Engineer: This site on a WYL domain-containing protein from Eubacteriales mixes leucines and tyrosines with charged side chains. How does a binder cover the greasy parts without stranding the charges?

The target: MAKSCNQKLKILYLLELLRERSQDEQMVSMQEIIDFLEEKGIQAERKSIYDDMDALRYYGLDIRYNRKRPGGYYLVTERQPENAAKPKVQEPEHDQTDTDKENRKRLKLLCERSVQSFVEQQLGRVVNVKEKDENYVILTVEQSVDARFFGWLVSMEKKVKLIKPKKVTGAFRDYLKGIVKEYKE

The starting 68-residue minibinder: NRSRWERFRRFFLDLRRDLERYFRRLYNRYKRRGDDRKAREALEEYRRLRRLLEREFESFFLYFFFYQ

In silico complex, binder last:
Amino acid sequence: MAKSCNQKLKILYLLELLRERSQDEQMVSMQEIIDFLEEKGIQAERKSIYDDMDALRYYGLDIRYNRKRPGGYYLVTERQPENAAKPKVQEPEHDQTDTDKENRKRLKLLCERSVQSFVEQQLGRVVNVKEKDENYVILTVEQSVDARFFGWLVSMEKKVKLIKPKKVTGAFRDYLKGIVKEYKE
Amino acid sequence: NRSRWERFRRFFLDLRRDLERYFRRLYNRYKRRGDDRKAREALEEYRRLRRLLEREFESFFLYFFFYQ
């Protein structure tokens, strides 16, 4: 039990505990972490827990230690890496502005009929629907092109494909190639 | 930074694989024994941890590519 795949999941249980305590604005001591992991069937030494915290910090989580009594670890609720200033992508004005309009583009999506209603609800600004065949439609949408949109496209897997304009499909392809390259090397 | 993204992606996918493998074996073991209660508990634990992992992946993905 102590040396099973459950040990490989230790960092997930640690993250869960830190997130849970952060929601309650509470800190967690090292002994509490050890006790929590033991409850999950994981025996862990302080060094391995420090290593997991360092890994989480490397990925952008801001885990700090409060030395005042009672001391403990806590996760700063704002997820920011060291170099994250205020995001440049802001909701600066309440009304649509030229800045917001500059990011919006008219896109064509090849969409399986099985997810058409879901996609229409999620994107909200479908300007045209064209039948392609028994299984697919082409949606024309007005949409901001940013990382959130690219992430959404990935979440739709093979059911939604961005087909136009070529500049945006090229950007998406380059985005994906960067991810794949990180993976192969 | 490509190296940092590569390490994160590897970390995430290894964890997802290990999470799925561990709980699939546990679930199947309990189902074979007829212990539906423990099988259900294993599935619930898997779902909770999978959701946590997916949330963290999405958050890091958006940060890394949105702020580049």
């Amino acid at each position: 039990m102590a040396k099973s795949c459950n040990q490989k999941l230790k960092i997930l249980y640690l993250l869960e505990l830190l997130r849970e305590r952060s929601q309650d604005e509470q800190m967690v001591s090292m002994q509490e972490i050890i006790d929590f992991l033991e409850e999950k069937g994981i025996q862990a030494e302080r060094k391995s827990i420090y290593d997991d915290m360092d890994a989480l910090r490397y990925y952008g989580l801001d885990i700090r230690y409060n030395r005042k009594r009672p001391g403990g670890y806590y996760l700063v609720t704002e997820r920011q890496p060291e170099n994250a200033a205020k995001p440049k992508v802001q909701e600066p004005e309440h009304d649509q502005t030229d800045t917001d309009k500059e990011n919006r583009k008219r896109l064509k999506l090849l969409c399986e009929r099985s997810v058409q209603s879901f996609v229409e609800q999620q994107l909200g600004r479908v300007v045209n629907v064209k039948e392609k065949d028994e299984n697919y439609v082409i949606l024309t949408v007005e949409q901001s092109v940013d990382a959130r949109f690219f992430g959404w496209l990935v979440s739709m897997e093979k059911k939604v494909k961005l087909i136009k304009p070529k500049k945006v499909t090229g950007a998406f392809r380059d985005y994906l190639k960067g991810i794949v390259k990180e993976y192969k090397e | 930074n490509r190296s940092r993204w590569e390490r994160f992606r590897r970390f995430f996918l290894d964890l997802r694989r290990d999470l799925e493998r561990y709980f699939r074996r546990l679930y199947n073991r309990y189902k074979r024994r007829g212990d539906d209660r423990k099988a259900r508990e294993a599935l619930e634990e898997y779902r909770r941890l999978r959701r946590l992992l997916e949330r963290e992946f999405e958050s890091f993905f958006l940060y890394f590519f949105f702020y580049q």

Analyst: Every structure and binding outcome here is computed, with nothing measured. The binder's first helix lays Phe8, Phe11, Leu15 and Leu19 along target Tyr59, Ile11, Leu12 and Leu9. Its second sets leucines against target Leu12, Tyr13 and Leu15, flanked by salt bridges.

Engineer: What about changing the binder's arginine 2 to asparagine, tryptophan 5 to arginine, leucine 19 to tyrosine and leucine 49 to tryptophan?

Analyst: The variant underperforms the start in silico. Leu19 meets target Leu9 and Leu49 meets target Tyr13, while the other two lack stable contacts. Bulkier rings may crowd the interface, but no reliable pose emerges.

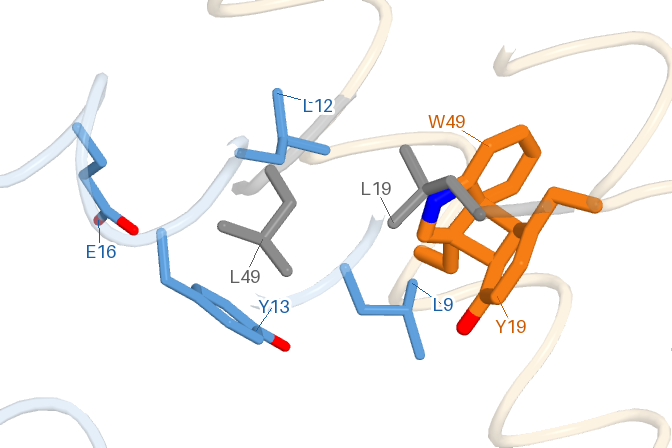
Leucine 19 to tyrosine and leucine 49 to tryptophan near target Leu9 and Tyr13, with old side chains gray, new ones orange and target residues blue. Each close-up shows one of several predicted models, with close polar atoms joined by dashes; the description keeps to bonds found in a majority of the models.

Engineer: Tyrosine 22 to asparagine, alone?

Analyst: Predicted binding is weaker. The ring covers target Cys5, Asn6 and Leu9, and a small amide plausibly covers less, though its placement is uncertain.

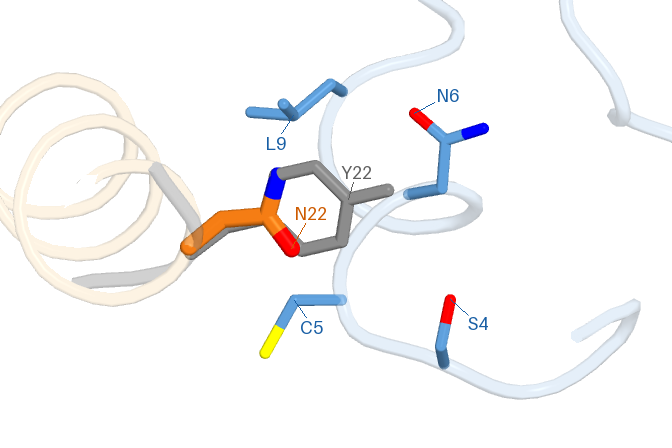
Tyrosine 22 to asparagine near target Cys5, Asn6 and Leu9, overlaid on the earlier pose.

Engineer: Arginine 4 to proline, aspartate 18 to tyrosine, phenylalanine 61 to tyrosine and phenylalanine 65 to tyrosine?

Analyst: These are predicted to be deleterious, with no dependable pose. Proline cannot reproduce Arg4's hydrogen bond to the backbone of target Tyr58, but contacts with target Lys8 and Gly151 are also at stake.

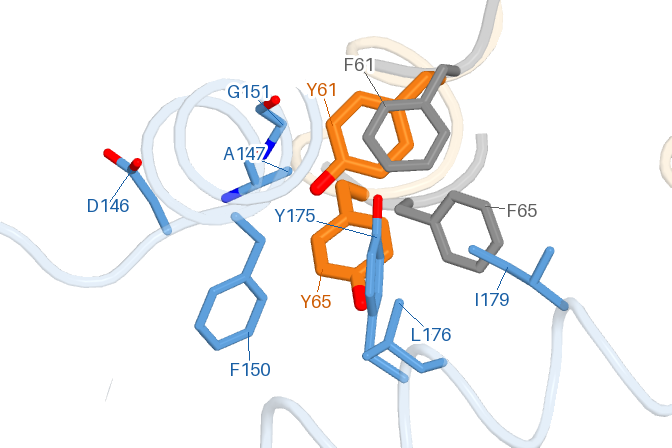
Phenylalanine 61 to tyrosine and phenylalanine 65 to tyrosine near target Phe150, Gly151 and Tyr175, on the earlier pose.

Engineer: Arginine 7 to glutamate, tyrosine 22 to asparagine and serine 59 to arginine?

Analyst: This outperforms the start in silico and becomes the incumbent. The binder shifts, Glu7 retains the hydrogen bond to target Tyr58, and Asn22 rests against target Leu9. Arg59 approaches target Arg19, a like charge, so the contacts hardly explain the gain. Since Asn22 alone underperforms, context evidently matters.

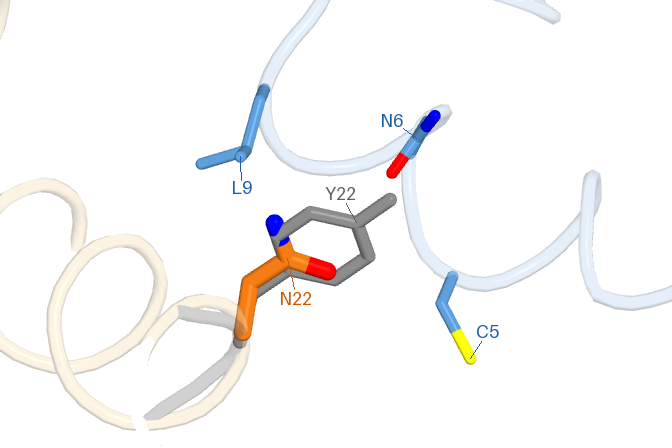
Tyrosine 22 to asparagine near target Cys5, Asn6 and Leu9, in the new pose.

Engineer: From there, arginine 4 to glycine and glutamate 7 to aspartate?

Analyst: The pair is predicted to be damaging. Both original residues hydrogen-bond to target Tyr58 and lie against it. Shortening them probably loosens that hold, though the pose is unresolved.

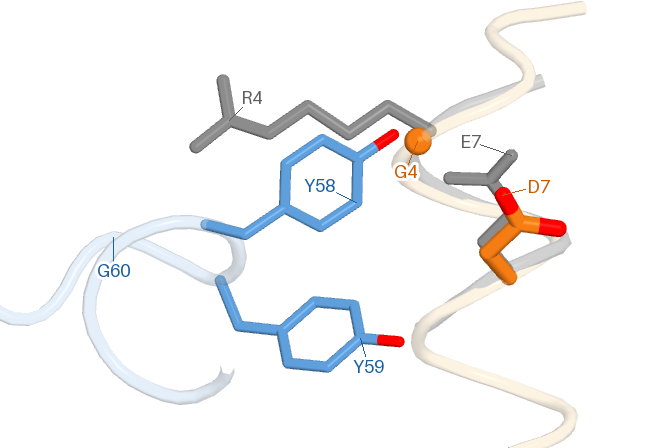
Arginine 4 to glycine and glutamate 7 to aspartate near target Tyr58 and Tyr59, on the earlier pose.

Engineer: Phenylalanine 57 to lysine, glutamate 58 to valine, phenylalanine 61 to glutamate and phenylalanine 66 to leucine?

Analyst: The variant underperforms in silico. Positions 57 and 61 let go of a target patch around Phe118, position 58 leaves target Lys86, and position 66 trades target Glu157 for Trp152. Binder Leu15 also loses target Leu12, so the cause could lie in several places.

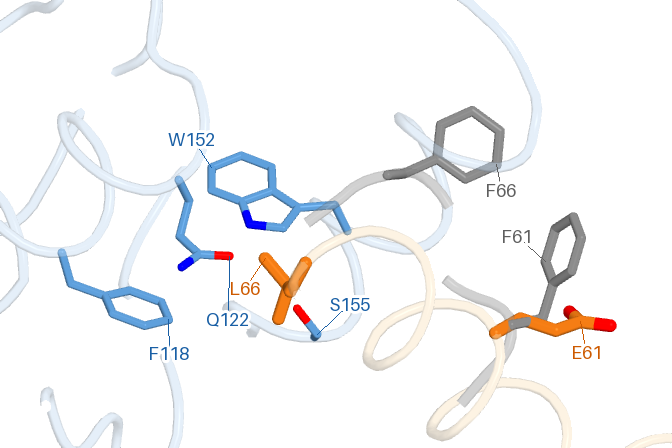
Phenylalanine 61 to glutamate and phenylalanine 66 to leucine, with target Phe118 and Trp152, in the new pose.

Engineer: Glutamate 58 to glycine, phenylalanine 61 to glutamate, phenylalanine 65 to leucine and phenylalanine 66 to leucine?

Analyst: Predicted binding is weaker. All four lose their contacts, including those with target Val115 and Phe118. A salt bridge gained between binder Glu45 and target Lys40 apparently cannot compensate.

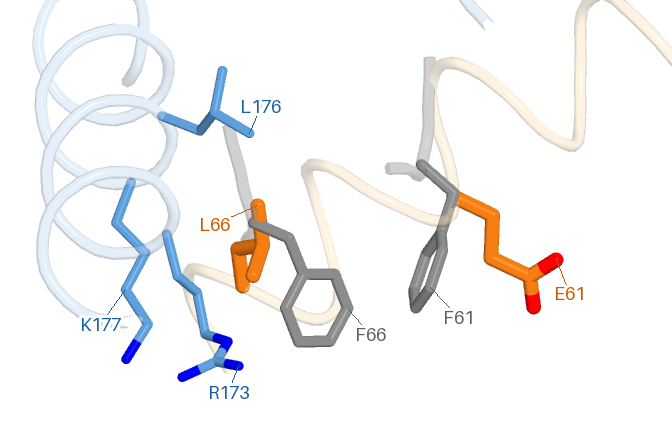
Phenylalanine 61 to glutamate and phenylalanine 66 to leucine, with target Arg173 and Leu176, in the new pose.

Engineer: Leucine 19 to serine, arginine 25 to glutamine and leucine 62 to methionine?

Analyst: Together they are predicted to be deleterious. Leu19 sits against target Leu9, which the small, polar serine only grazes. That is the likeliest cost, as the other positions contribute little contact.

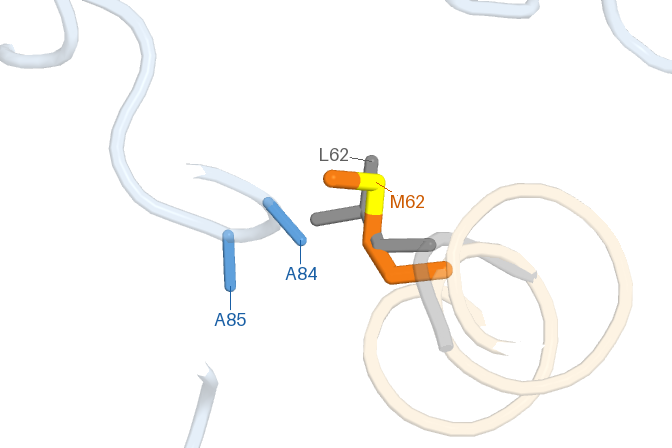
Leucine 62 to methionine near target Ala84 and Ala85, in the new pose.

Engineer: Leucine 13 to methionine, leucine 15 to arginine, leucine 52 to glutamate and glutamate 56 to glutamine?

Analyst: Predicted binding is far weaker, with no convincing pose. Binder Leu15 covers target Ile11 and Leu12, and Leu52 covers target Leu15 and Glu16. Burying charges there is probably costly, and neutral glutamine forfeits the salt bridge to target Arg19.

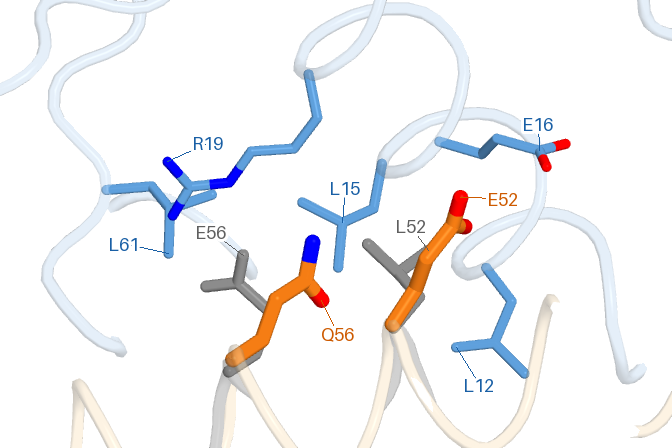
Leucine 52 to glutamate and glutamate 56 to glutamine near target Leu15, Glu16 and Arg19, on the earlier pose.

Engineer: Phenylalanine 8 to asparagine, leucine 13 to glutamine, tyrosine 46 to asparagine and glutamate 58 to leucine?

Analyst: The set is predicted to be severely damaging, and the binder finds no clear placement. Asparagine may be a poor substitute for Phe8 against target Tyr59, but Glu58's contact with target Lys86, or the binder's fold, could suffer too.

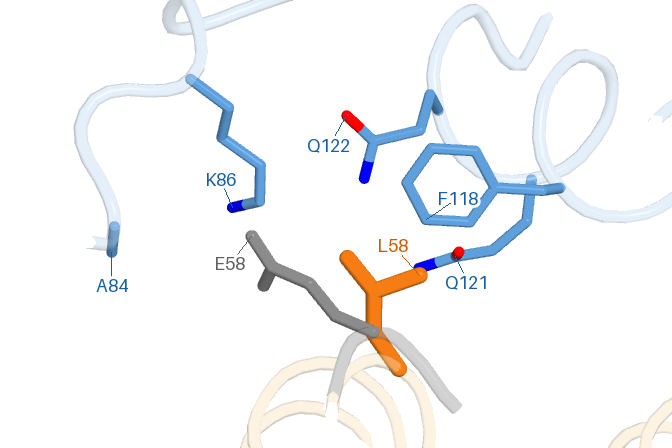
Glutamate 58 to leucine near target Lys86 and Phe118, on the earlier pose.

Engineer: Leucine 15 to tyrosine, aspartate 18 to glutamate and glutamate 56 to valine?

Analyst: This underperforms badly in silico, without a trustworthy pose. Tyrosine may not fit against target Ile11 and Leu12, and valine cannot pair with target Arg19. Both variants altering binder positions 15 and 56 fall sharply, but neither separates them.

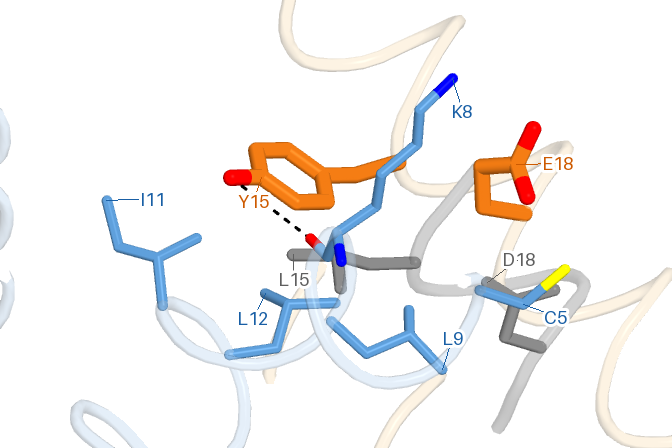
Leucine 15 to tyrosine and aspartate 18 to glutamate near target Lys8, Ile11 and Leu12.

Engineer: Arginine 25 to tryptophan, tyrosine 46 to threonine and phenylalanine 66 to lysine?

Analyst: Predicted binding is weaker and the pose uncertain. Of the original residues, only Phe66 makes a firm contact, with target Glu157, so the interface offers little explanation.

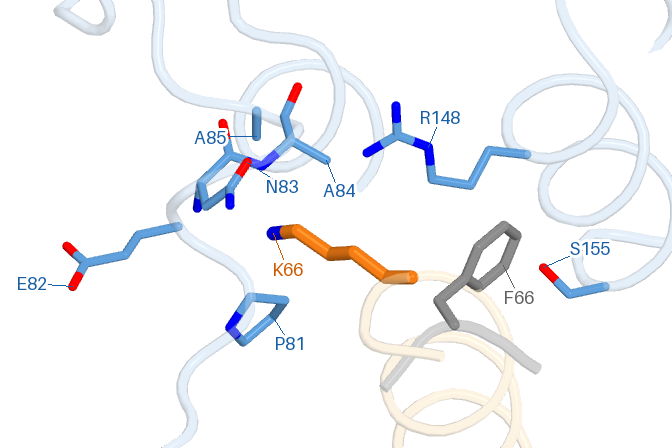
Phenylalanine 66 to lysine near target Pro81, Glu82 and Arg148.

Engineer: Just phenylalanine 60 to leucine?

Analyst: It is predicted to be deleterious. The ring lies against target Tyr59, whereas leucine merely brushes Tyr59 and Gly60, suggesting that a broad aromatic face matters.

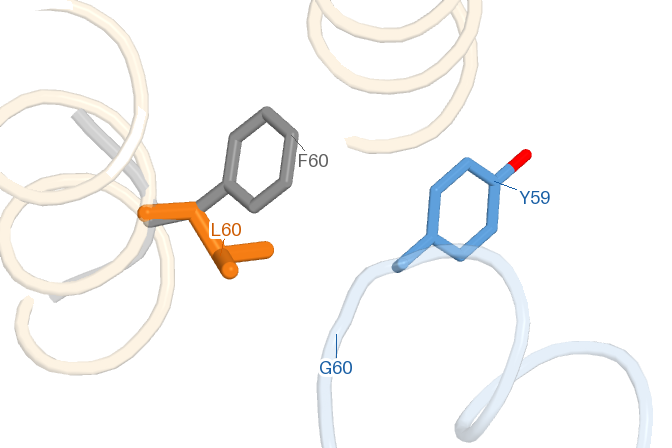
Phenylalanine 60 to leucine near target Tyr59 and Gly60, in the new pose.

Engineer: And phenylalanine 60 to tyrosine?

Analyst: That is predicted to be neutral. Tyrosine keeps the contact with target Tyr59, consistent with the ring doing the work. The incumbent retains phenylalanine.

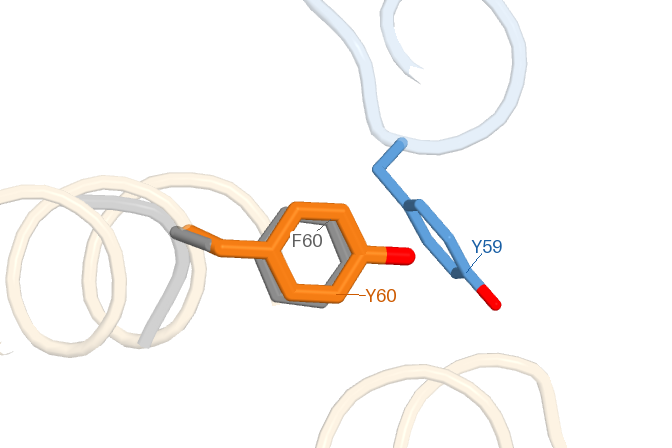
Phenylalanine 60 to tyrosine beside target Tyr59, in the new pose.

Engineer: Arginine 21 to glutamate and leucine 52 to phenylalanine?

Analyst: Predicted binding is far stronger, making this the incumbent. Phe52 keeps target Leu15 and Glu16 and extends to Leu12 and Arg19. As the pose adjusts, binder Phe23 reaches target Leu9, Leu49 reaches target Leu12, and Glu45 pairs with target Lys40. The ring probably fills the site better, although Glu21, with no lasting target contact, may help indirectly.

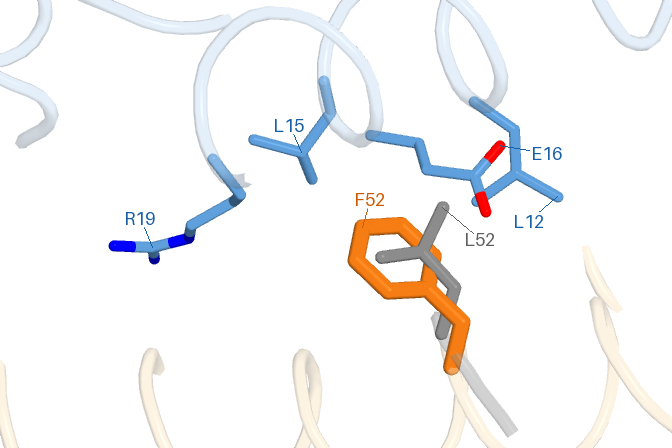
Leucine 52 to phenylalanine among target Leu12, Leu15, Glu16 and Arg19, in the new pose.

Engineer: Phenylalanine 8 to leucine, tyrosine 63 to asparagine, phenylalanine 66 to leucine and tyrosine 67 to asparagine?

Analyst: The combination is predicted to be advantageous and is carried forward. Leu8 still meets target Tyr59, Asn63 turns a packing contact with target Gly60 into a backbone hydrogen bond, and binder Phe60 gains target Leu15. Those gains may outweigh the losses, which include positions 66 and 67 leaving target Ala147 and Pro81.

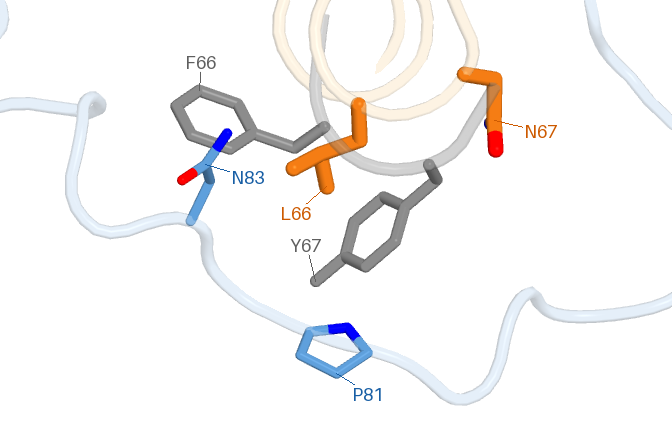
Phenylalanine 66 to leucine and tyrosine 67 to asparagine, with target Pro81 and Asn83, in the new pose.

Engineer: What about reverting leucine 66 to phenylalanine?

Analyst: It is predicted to be tolerated, with no real change, so Leu66 stays. The ring picks up target Arg173 and Leu176 while binder Asn22 loses target Cys5. Added contact here brings no evident benefit.

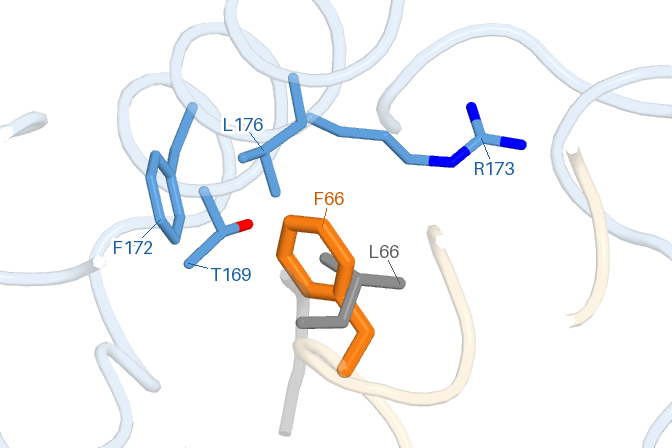
Leucine 66 to phenylalanine near target Arg173 and Leu176, in the new pose.

Engineer: Phenylalanine 57 to lysine, by itself?

Analyst: It is predicted to be beneficial and joins the incumbent. Neither side chain holds the target in these poses, although binder Asn22 moves from target Cys5 to Asn6. Lysine may suit an exposed position better, but the contacts don't settle it. The edit also appears in an earlier, underperforming variant, with other edits and where Phe57 does touch the target.

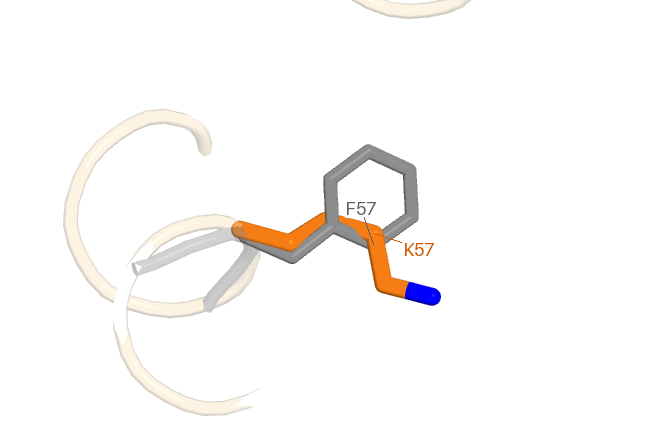
Phenylalanine 57 to lysine in the new pose, with no target residue close enough to draw.

Engineer: Which design comes out best?

Analyst: That last variant, which far outperforms the start in silico and has a confidently predicted interface: NRSRWEELRRFFLDLRRDLEENFRRLYNRYKRRGDDRKAREALEEYRRLRRFLEREKERFFLNFFLNQ

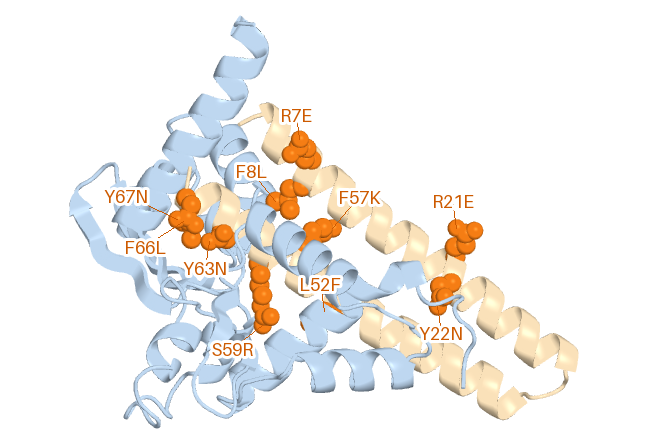
The final complex, with the target pale blue, the binder pale orange and side chains differing from the start as orange spheres.

Engineer: So what does this target want from a binder?

Analyst: The predictions favor a nonpolar core over target Leu9, Ile11, Leu12, Tyr13 and Leu15. The binder supplies it with leucines at 15, 19, 49 and 53 and phenylalanines at 11, 23 and 52, the last arriving with the large gain. Against target Tyr59, they favor an aromatic ring at binder position 60, while leucine can serve at 8.

Around the rim, they favor matched polar partners: binder Arg4 and Glu7 for target Tyr58, Glu45 for target Tyr13, Arg48 for target Glu16, and Glu56 for target Arg19. The binder's tail changes partners between poses, so its contacts are a less dependable guide.

They disfavor shrinking the ring at 60 and, on the evidence of combined edits, putting charges or small polar groups in the core, enlarging leucines 15, 19 or 49, shortening positions 4 and 7, or removing the acid at 56.